A helical surface that mixes charged side chains with aromatic and aliphatic ones poses a double problem: a binder must cover the nonpolar patches while finding partners for the polar groups it takes out of water. The target here, a nucleotidyltransferase substrate binding protein of the HI0074 family from Thermobacillus, presents such a surface to a 90-residue minibinder. All structures and binding outcomes described below come from computation, not measurement.

Target sequence: MHRGHVGQDGILGKKLEQLSNGVNRLREALLAEGLPEDMKRDAVIQRFEFCFESAWKTLKAWLRDEGIETASPKSALREAYKLGWLGQDPDPWYQMLTDRNLTSHVYNEEMAAAIYANIRSCYANLLAELVDRLGENFDDA

Starting binder: SVADLSPEERAESKAFAERVMKNFDKAAKEETDLDTRQKILALKEIFKHLVISGVVAREILDNPKEYFGPELAEFLKEPVGAKLKALLLQ

Backbone model:
């Protein structure tokens, strides 16, 4: 556990809390019932976009506290992986980055459905695991 | 579009796309450089979504700038990317 976070705990903790709240909202959308499927899918994708933005900005801030500057989601994911913050396998995170970039250019319902399926089966869990992993690094009590 | 293909041509295109997906997986698994591995996986995911959307698989690979954008198309011209493309077309 790295002790260098103590002097920046307020800023880093606030970013982690924002990410945690976004993951909760994403999971709520995934569990929603009684909506037309396309409306549910659009809400999930929108909340996923926020979660990914919040996640990579959280990583950026936490990496900066470690002395590592990053200027892109790709570099933030790479450096976070090297520090063990993404777990053992970076590949689903790189897949997530690609799907996040594609959400701005979804051309049809088949693509939107495929991205939605990946969020439900994989990405929401990865984002939640990141929140848990970073939160454990703050557990000083 | 696969909608314009005969049933036999559609089956052949599907089989080709499945081989390409396997070759993407193999290339990514064998790649140790993280930046290169990320590019392989990005190409794979984009290819998969385009095929699901009805784009003919060979058309995607024949037109990388149109379907993968300029950065990934330029990667495919580099030695490691050209080797990947040759593997994908087997």
């Amino acid at each position: 556990m790295h002790r260098g976070h103590v002097g920046q705990d307020g800023i880093l903790g606030k970013k982690l809390e924002q990410l945690s709240n976004g993951v909760n909202r994403l999971r709520e959308a995934l569990l929603a019932e009684g909506l037309p499927e396309d409306m549910k899918r659009d809400a999930v994708i929108q909340r996923f976009e926020f979660c990914f933005e919040s996640a990579w900005k959280t990583l950026k801030a936490w990496l900066r506290d470690e002395g590592i500057e990053t200027a892109s989601p790709k570099s933030a994911l790479r450096e976070a992986y090297k520090l063990g913050w993404l777990g053992q396998d970076p590949d689903p995170w790189y897949q997530m980055l690609t799907d996040r970039n594609l959400t701005s250019h979804v051309y049809n319902e088949e693509m939107a459905a495929a991205i939605y399926a990946n969020i439900r089966s994989c990405y929401a869990n990865l984002l939640a695991e990141l929140v848990d992993r970073l939160g454990e690094n703050f557990d000083d009590a | 579009s696969v909608a314009d293909l005969s049933p036999e041509e559609r089956a052949e295109s599907k089989a080709f796309a499945e081989r390409v997906m396997k070759n993407f997986d193999k290339a990514a698994k064998e790649e140790t450089d993280l930046d290169t591995r990320q590019k392989i996986l990005a190409l794979k995911e984009i290819f998969k979504h385009l095929v699901i959307s009805g784009v003919v698989a060979r058309e995607i690979l024949d037109n990388p700038k149109e379907y993968f954008g300029p950065e990934l198309a330029e990667f495919l011209k580099e030695p490691v990317g050209a080797k990947l493309k040759a593997l994908l077309l087997q």

The starting binder meets the target through its second helix. Near one end, binder Asp35 and Arg37 form salt bridges with target Arg78 and Asp91, respectively. Binder Leu41 and Glu45 occupy the middle, and His49, Ile52 and Ser53 the far end. Each round makes one substitution in the reference, the best design so far.

Round 1 tests Ser53Ala, which is predicted to boost binding greatly. The serine hydrogen-bonds to Asn108 in a target loop. Alanine engages the same residue through a backbone hydrogen bond and also rests against target Tyr107, while binder His49 and Ile52 gain contacts with target Ile115 and Ala114, respectively. Alanine favors a helix and has no hydroxyl to desolvate, which may let this end sit more snugly. The variant becomes the reference.

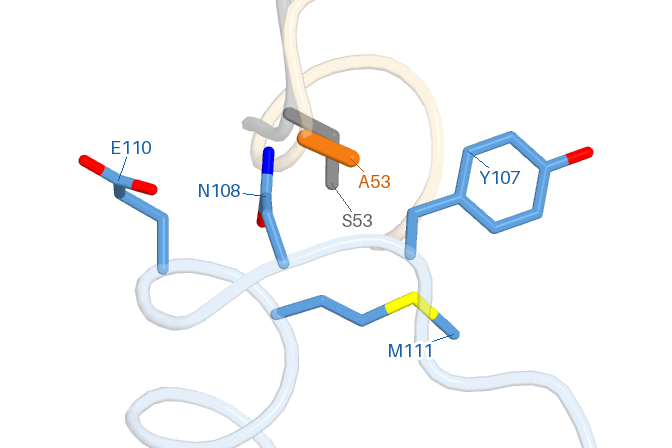
Ser53Ala, with the old side chain in gray, the new one in orange, and target Tyr107, Asn108, Glu110 and Met111 in blue. In every panel, a dashed line is a polar contact in that particular model; the description keeps to bonds found in a majority of the models.

In round 2, Leu41Val outperforms the reference in silico by a wide margin. Leucine lies against target Asp91 and Tyr94; valine keeps both and adds Gln95. Binder Leu34 now reaches target Arg78 and Lys82, and binder Asp35 presses against Arg78, although the recent contacts with target Ile115 and Ala114 lapse. Valine is ordinarily the poorer helix former, so the benefit probably comes from fit, with a shorter side chain allowing closer approach. Val41 is carried forward.

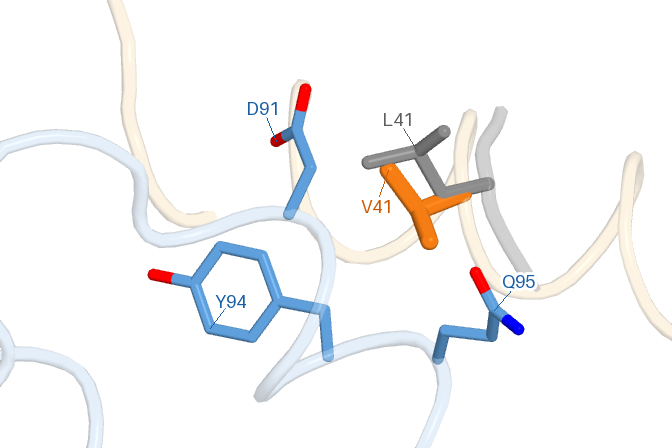
Leu41Val beside target Asp91, Tyr94 and Gln95.

Glu45Ala, in round 3, is predicted to be strongly deleterious. The glutamate stretches across target Gln95, Thr98 and Asp99 and hydrogen-bonds to Asn118, whereas alanine touches only Thr98. Truncation removes a negative charge from beside Asp99, but any relief is apparently outweighed by the lost contact. The reference keeps Glu45.

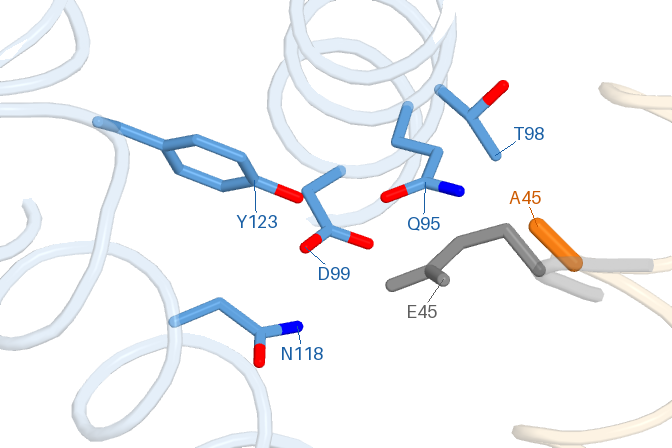
Glu45Ala with target Gln95, Thr98, Asp99, Asn118 and Tyr123.

Round 4 introduces Asp35Gln, and predicted binding diminishes sharply. Aspartate both leans on target Arg78 and pairs with its charge. With glutamine, the model cannot place the binder reliably, so there are no new contacts to read. A neutral amide cannot form a salt bridge, which may contribute to the loss. The substitution is dropped.

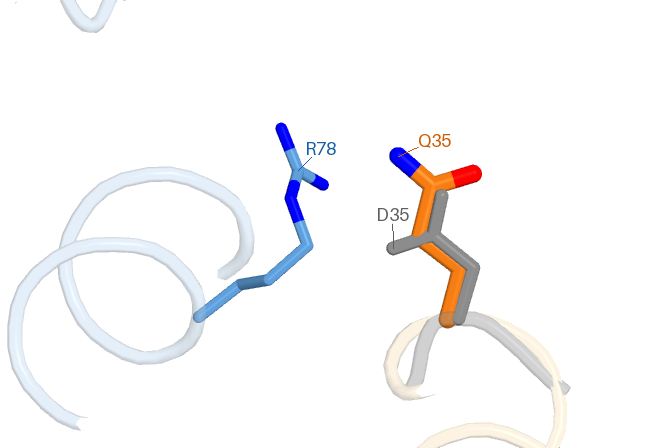
Asp35Gln superimposed on the reference pose, next to target Arg78.

Round 5 tries Asp35Glu, which underperforms heavily in silico. Glutamate retains the charge that pairs with target Arg78, yet no dependable binding mode emerges. Charge alone therefore seems insufficient: the extra methylene may put the carboxylate out of position. Asp35 stays.

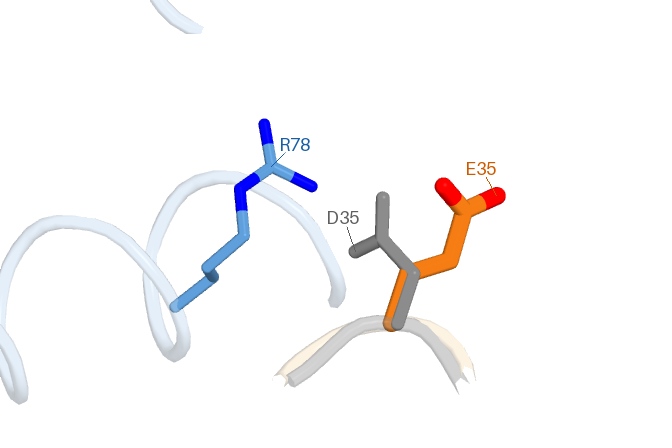
Asp35Glu overlaid on the reference pose, with target Arg78.

The substitution in round 6, Thr36Val, is predicted to diminish binding severely. Thr36 lies in helix 2 but makes no consistent contact with the target, and the valine variant has no well-defined placement. Contacts do not explain this result. Exchanging a hydroxyl for a methyl group might disturb the binder's own structure, but that is conjecture. Threonine is retained.

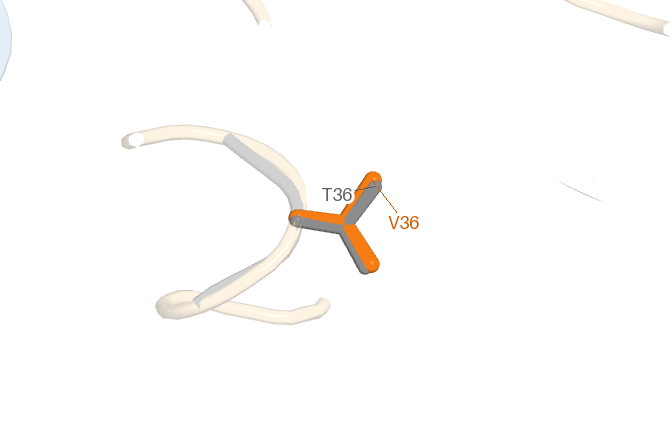
Thr36Val placed on the reference pose, with no target residue near enough to draw.

Round 7 makes the substitution Glu45Thr, predicted to be neutral. Threonine keeps the packing with target Gln95 and Thr98 but gives up the Asp99 contact and the hydrogen bond to Asn118; binder His49 also loses touch with target Leu102. Removing the repulsion with Asp99 may offset these losses. Alanine removed it too, so the comparison suggests that reaching both Gln95 and Thr98 matters more than the hydrogen bond. The reference is unchanged.

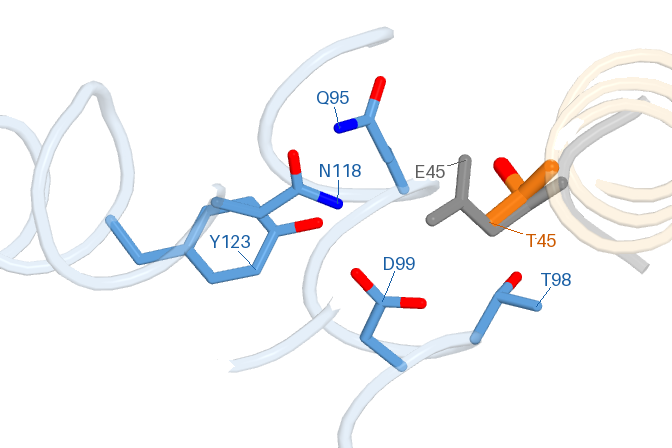
Glu45Thr among target Gln95, Thr98, Asp99, Asn118 and Tyr123.

With Glu45Lys in round 8, the design falls far short of the reference in silico. A positive charge might seem a natural partner for target Asp99, but the glutamate's contacts give way to an uncertain complex. Perhaps the long, flexible lysine cannot settle against target Gln95 and Thr98 as glutamate and threonine do. One neighboring charge is an incomplete guide to a position's needs, and the lysine is discarded.

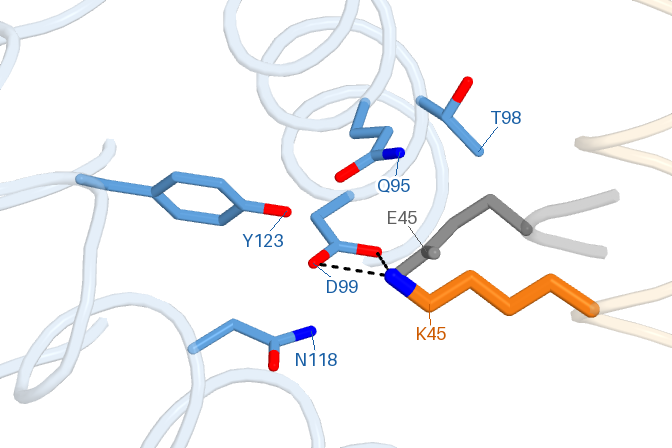
Glu45Lys shown with target Gln95, Thr98, Asp99, Asn118 and Tyr123.

Round 9 examines Arg37Lys, a change predicted to be highly deleterious. In the current reference, the arginine bridges to target Asp89 and Asp91 and lies against Pro90. The lysine variant yields no trustworthy arrangement. Both residues are positive, but arginine's longer reach and flat guanidinium group, which donates hydrogen bonds in several directions, probably suit this acidic patch better. Arg37 remains.

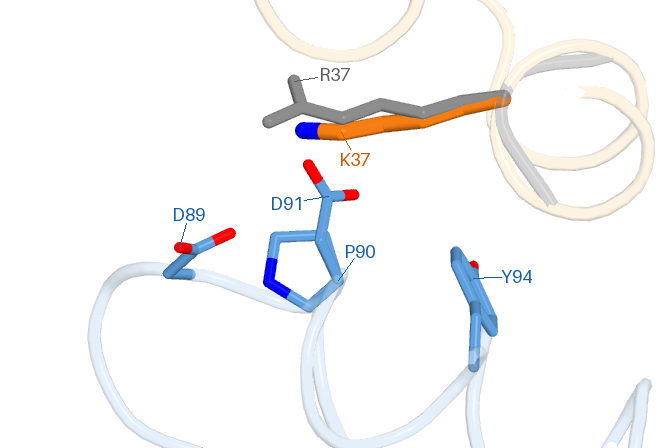
Arg37Lys mapped onto the reference pose, with target Asp89, Pro90, Asp91 and Tyr94.

In round 10, Asp35Ala is predicted to weaken binding greatly. A methyl group cannot reproduce the salt bridge to target Arg78, and the binder's position becomes indeterminate. Whatever alanine offers as a helix former seems not to compensate for the missing carboxylate, and the variant is set aside.

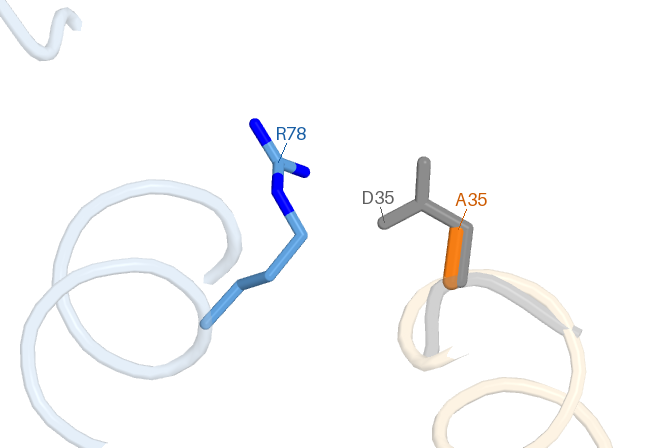
Asp35Ala on the reference pose, facing target Arg78.

Asp35Trp follows in round 11 and underperforms badly in silico. An indole ring can stack against arginine, but no credible complex replaces the one in which aspartate pairs with target Arg78. An amide, a longer acid, a small side chain and a large aromatic have all fared poorly here, suggesting a need for both short reach and negative charge. Aspartate is kept.

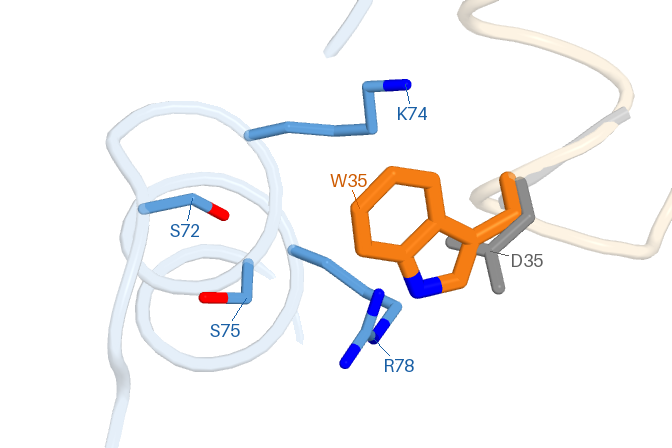
Asp35Trp superimposed on the reference pose, near target Ser72, Lys74, Ser75 and Arg78.

Round 12 moves to helix 1 with Ala28Leu, which is predicted to be beneficial. Alanine and leucine alike only graze target Asp91, so direct contact does not account for the gain. Elsewhere, binder His49 and Ile52 recover their contacts with target Ile115 and Ala114. Binder Asp35 loses its packing against target Arg78 but keeps the salt bridge, and binder Arg37 releases target Asp89. The larger side chain may subtly shift how helix 2 is presented. This variant becomes the reference.

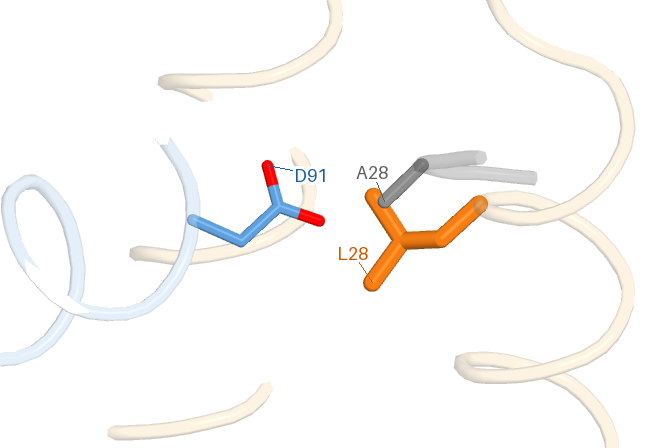
Ala28Leu alongside target Asp91.

For round 13 the substitution is Ala42Tyr, and the predicted effect is strongly deleterious. This helix 2 alanine scarcely reaches target Thr98, whereas tyrosine contacts target Lys74, Tyr94 and Leu97, and binder Leu34 also picks up Tyr94. However, binder Asp35 loses its salt bridge to target Arg78, and binder Ile46 comes away from target Thr98. The ring appears to win its own contacts by displacing more valuable ones. Ala42 is retained.

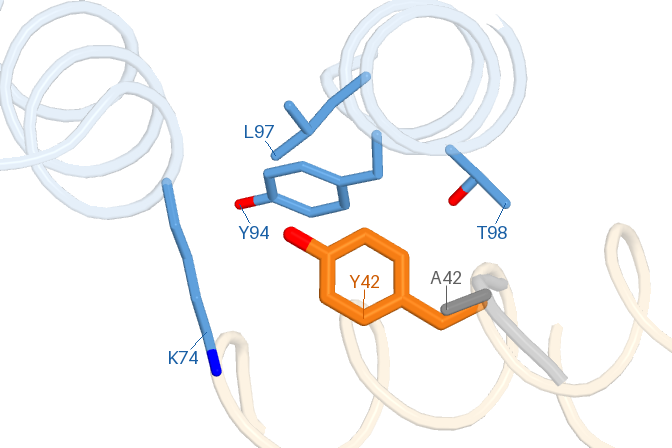
Ala42Tyr with target Lys74, Tyr94, Leu97 and Thr98.

Round 14 brings Arg37Val, predicted to diminish binding markedly. The arginine now pairs with target Asp91, an interaction that short, nonpolar valine cannot supply. Its loss is a likely reason why the modelled binder finds no settled position. The reference stands.

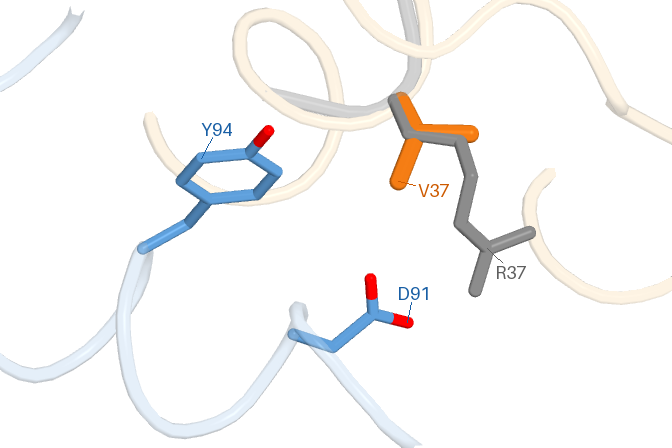
Arg37Val overlaid on the reference pose, with target Asp91 and Tyr94.

In round 15, Arg37Asn trails the reference by a large margin in silico. Asparagine can donate hydrogen bonds, but it lacks the length and charge that arginine brings to target Asp91, and the complex is again unresolved. Taken with lysine and valine, this points to a specific need for arginine, which stays.

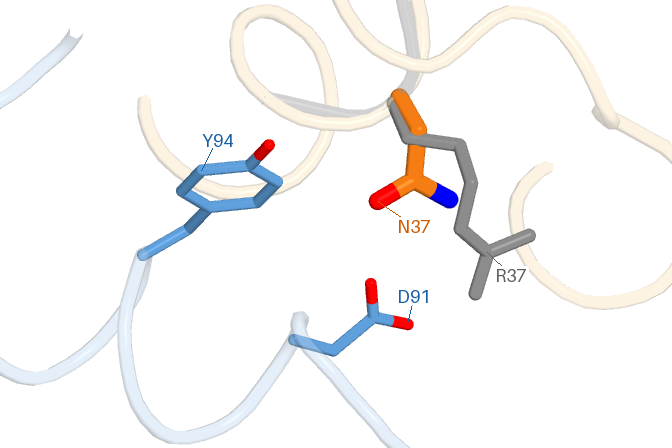
Arg37Asn placed on the reference pose, beside target Asp91 and Tyr94.

Ala42Gly, tested in round 16, leaves predicted binding essentially unchanged. Glycine, like alanine, merely brushes target Thr98. The methyl group seems to contribute little, and the contrast with tyrosine suggests that this position mainly needs to stay small. The reference keeps alanine.

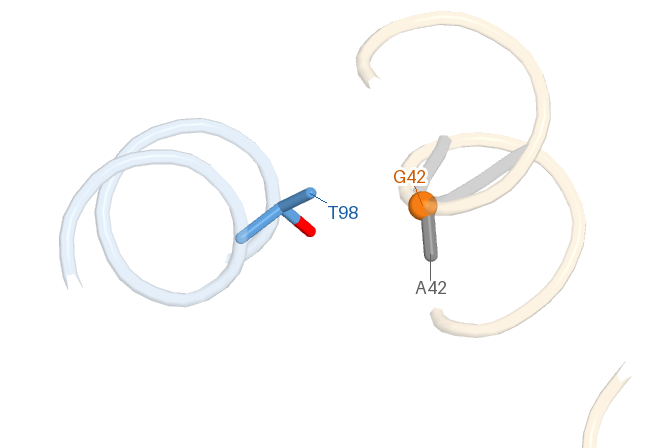
Ala42Gly next to target Thr98.

Round 17 applies Ala53Ser, which is predicted to be very deleterious. The alanine holds a backbone hydrogen bond with target Asn108, while the serine variant cannot be placed with confidence. This reversal agrees with round 1 and shows that the computed preference for alanine persists alongside Val41 and Leu28. Helix stability or the cost of burying a hydroxyl may again be responsible. Ala53 is kept.

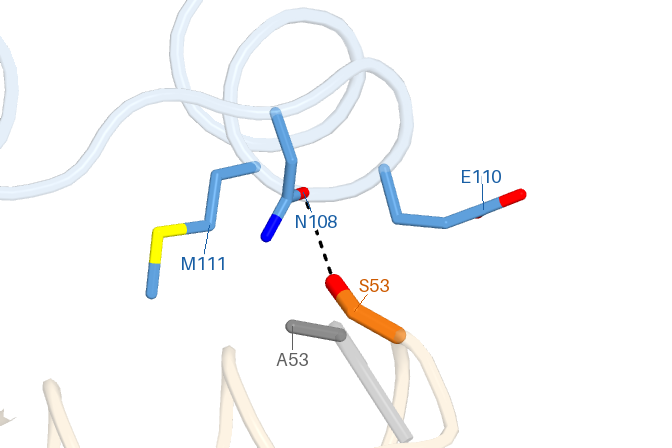
Ala53Ser with target Asn108, Glu110 and Met111.

The best design overall is the reference established in round 12, which carries Ser53Ala, Leu41Val and Ala28Leu. It far outperforms the starting binder in silico, and its interface is predicted with confidence.

Final binder: SVADLSPEERAESKAFAERVMKNFDKALKEETDLDTRQKIVALKEIFKHLVIAGVVAREILDNPKEYFGPELAEFLKEPVGAKLKALLLQ

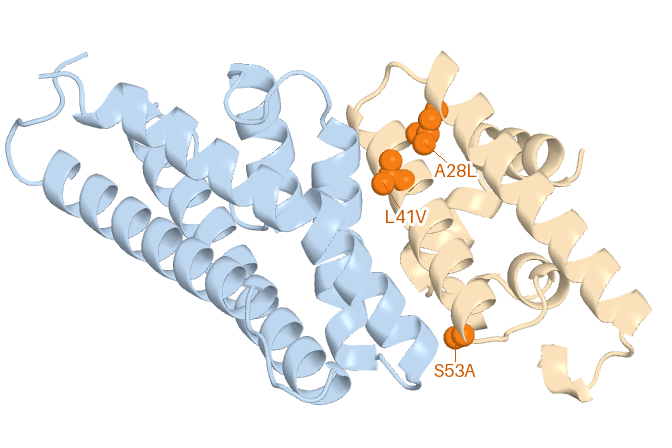
The final complex, with the target in pale blue, the binder in pale orange, and the side chains introduced by Ala28Leu, Leu41Val and Ser53Ala as orange spheres.

The predictions favor a binder that lays one helix along this site, anchored by precisely shaped charges. Binder Asp35 pairs with target Arg78 and binder Arg37 with target Asp91, and every replacement tried at either position is strongly disfavored, even one of the same charge. In the middle, compact Val41 is preferred to leucine against target Asp91, Tyr94 and Gln95. Binder position 45 appears to need a side chain that covers target Gln95 and Thr98, as glutamate and threonine do. Alanine is preferred to serine at position 53, beside target Asn108, and leucine to alanine at peripheral position 28.

Other modelled contacts complete the interface, though no round tests them directly. Binder Leu34 lies on target Arg78, Tyr81 and Lys82, and binder Gln38 on target Lys74 and Tyr94. Binder Ile46, His49 and Ile52 together cover target Thr98, Leu102, Glu110, Met111, Ala114 and Ile115. His49 also hydrogen-bonds to target Asp99, and Glu71 in binder helix 5 pairs with target Lys74.

The predictions argue against alanine or lysine at binder position 45, valine in place of Thr36, and a bulky ring at position 42, where alanine or glycine suffices. Along the contact helix, they favor side chains that fit closely and leave the anchoring salt bridges intact.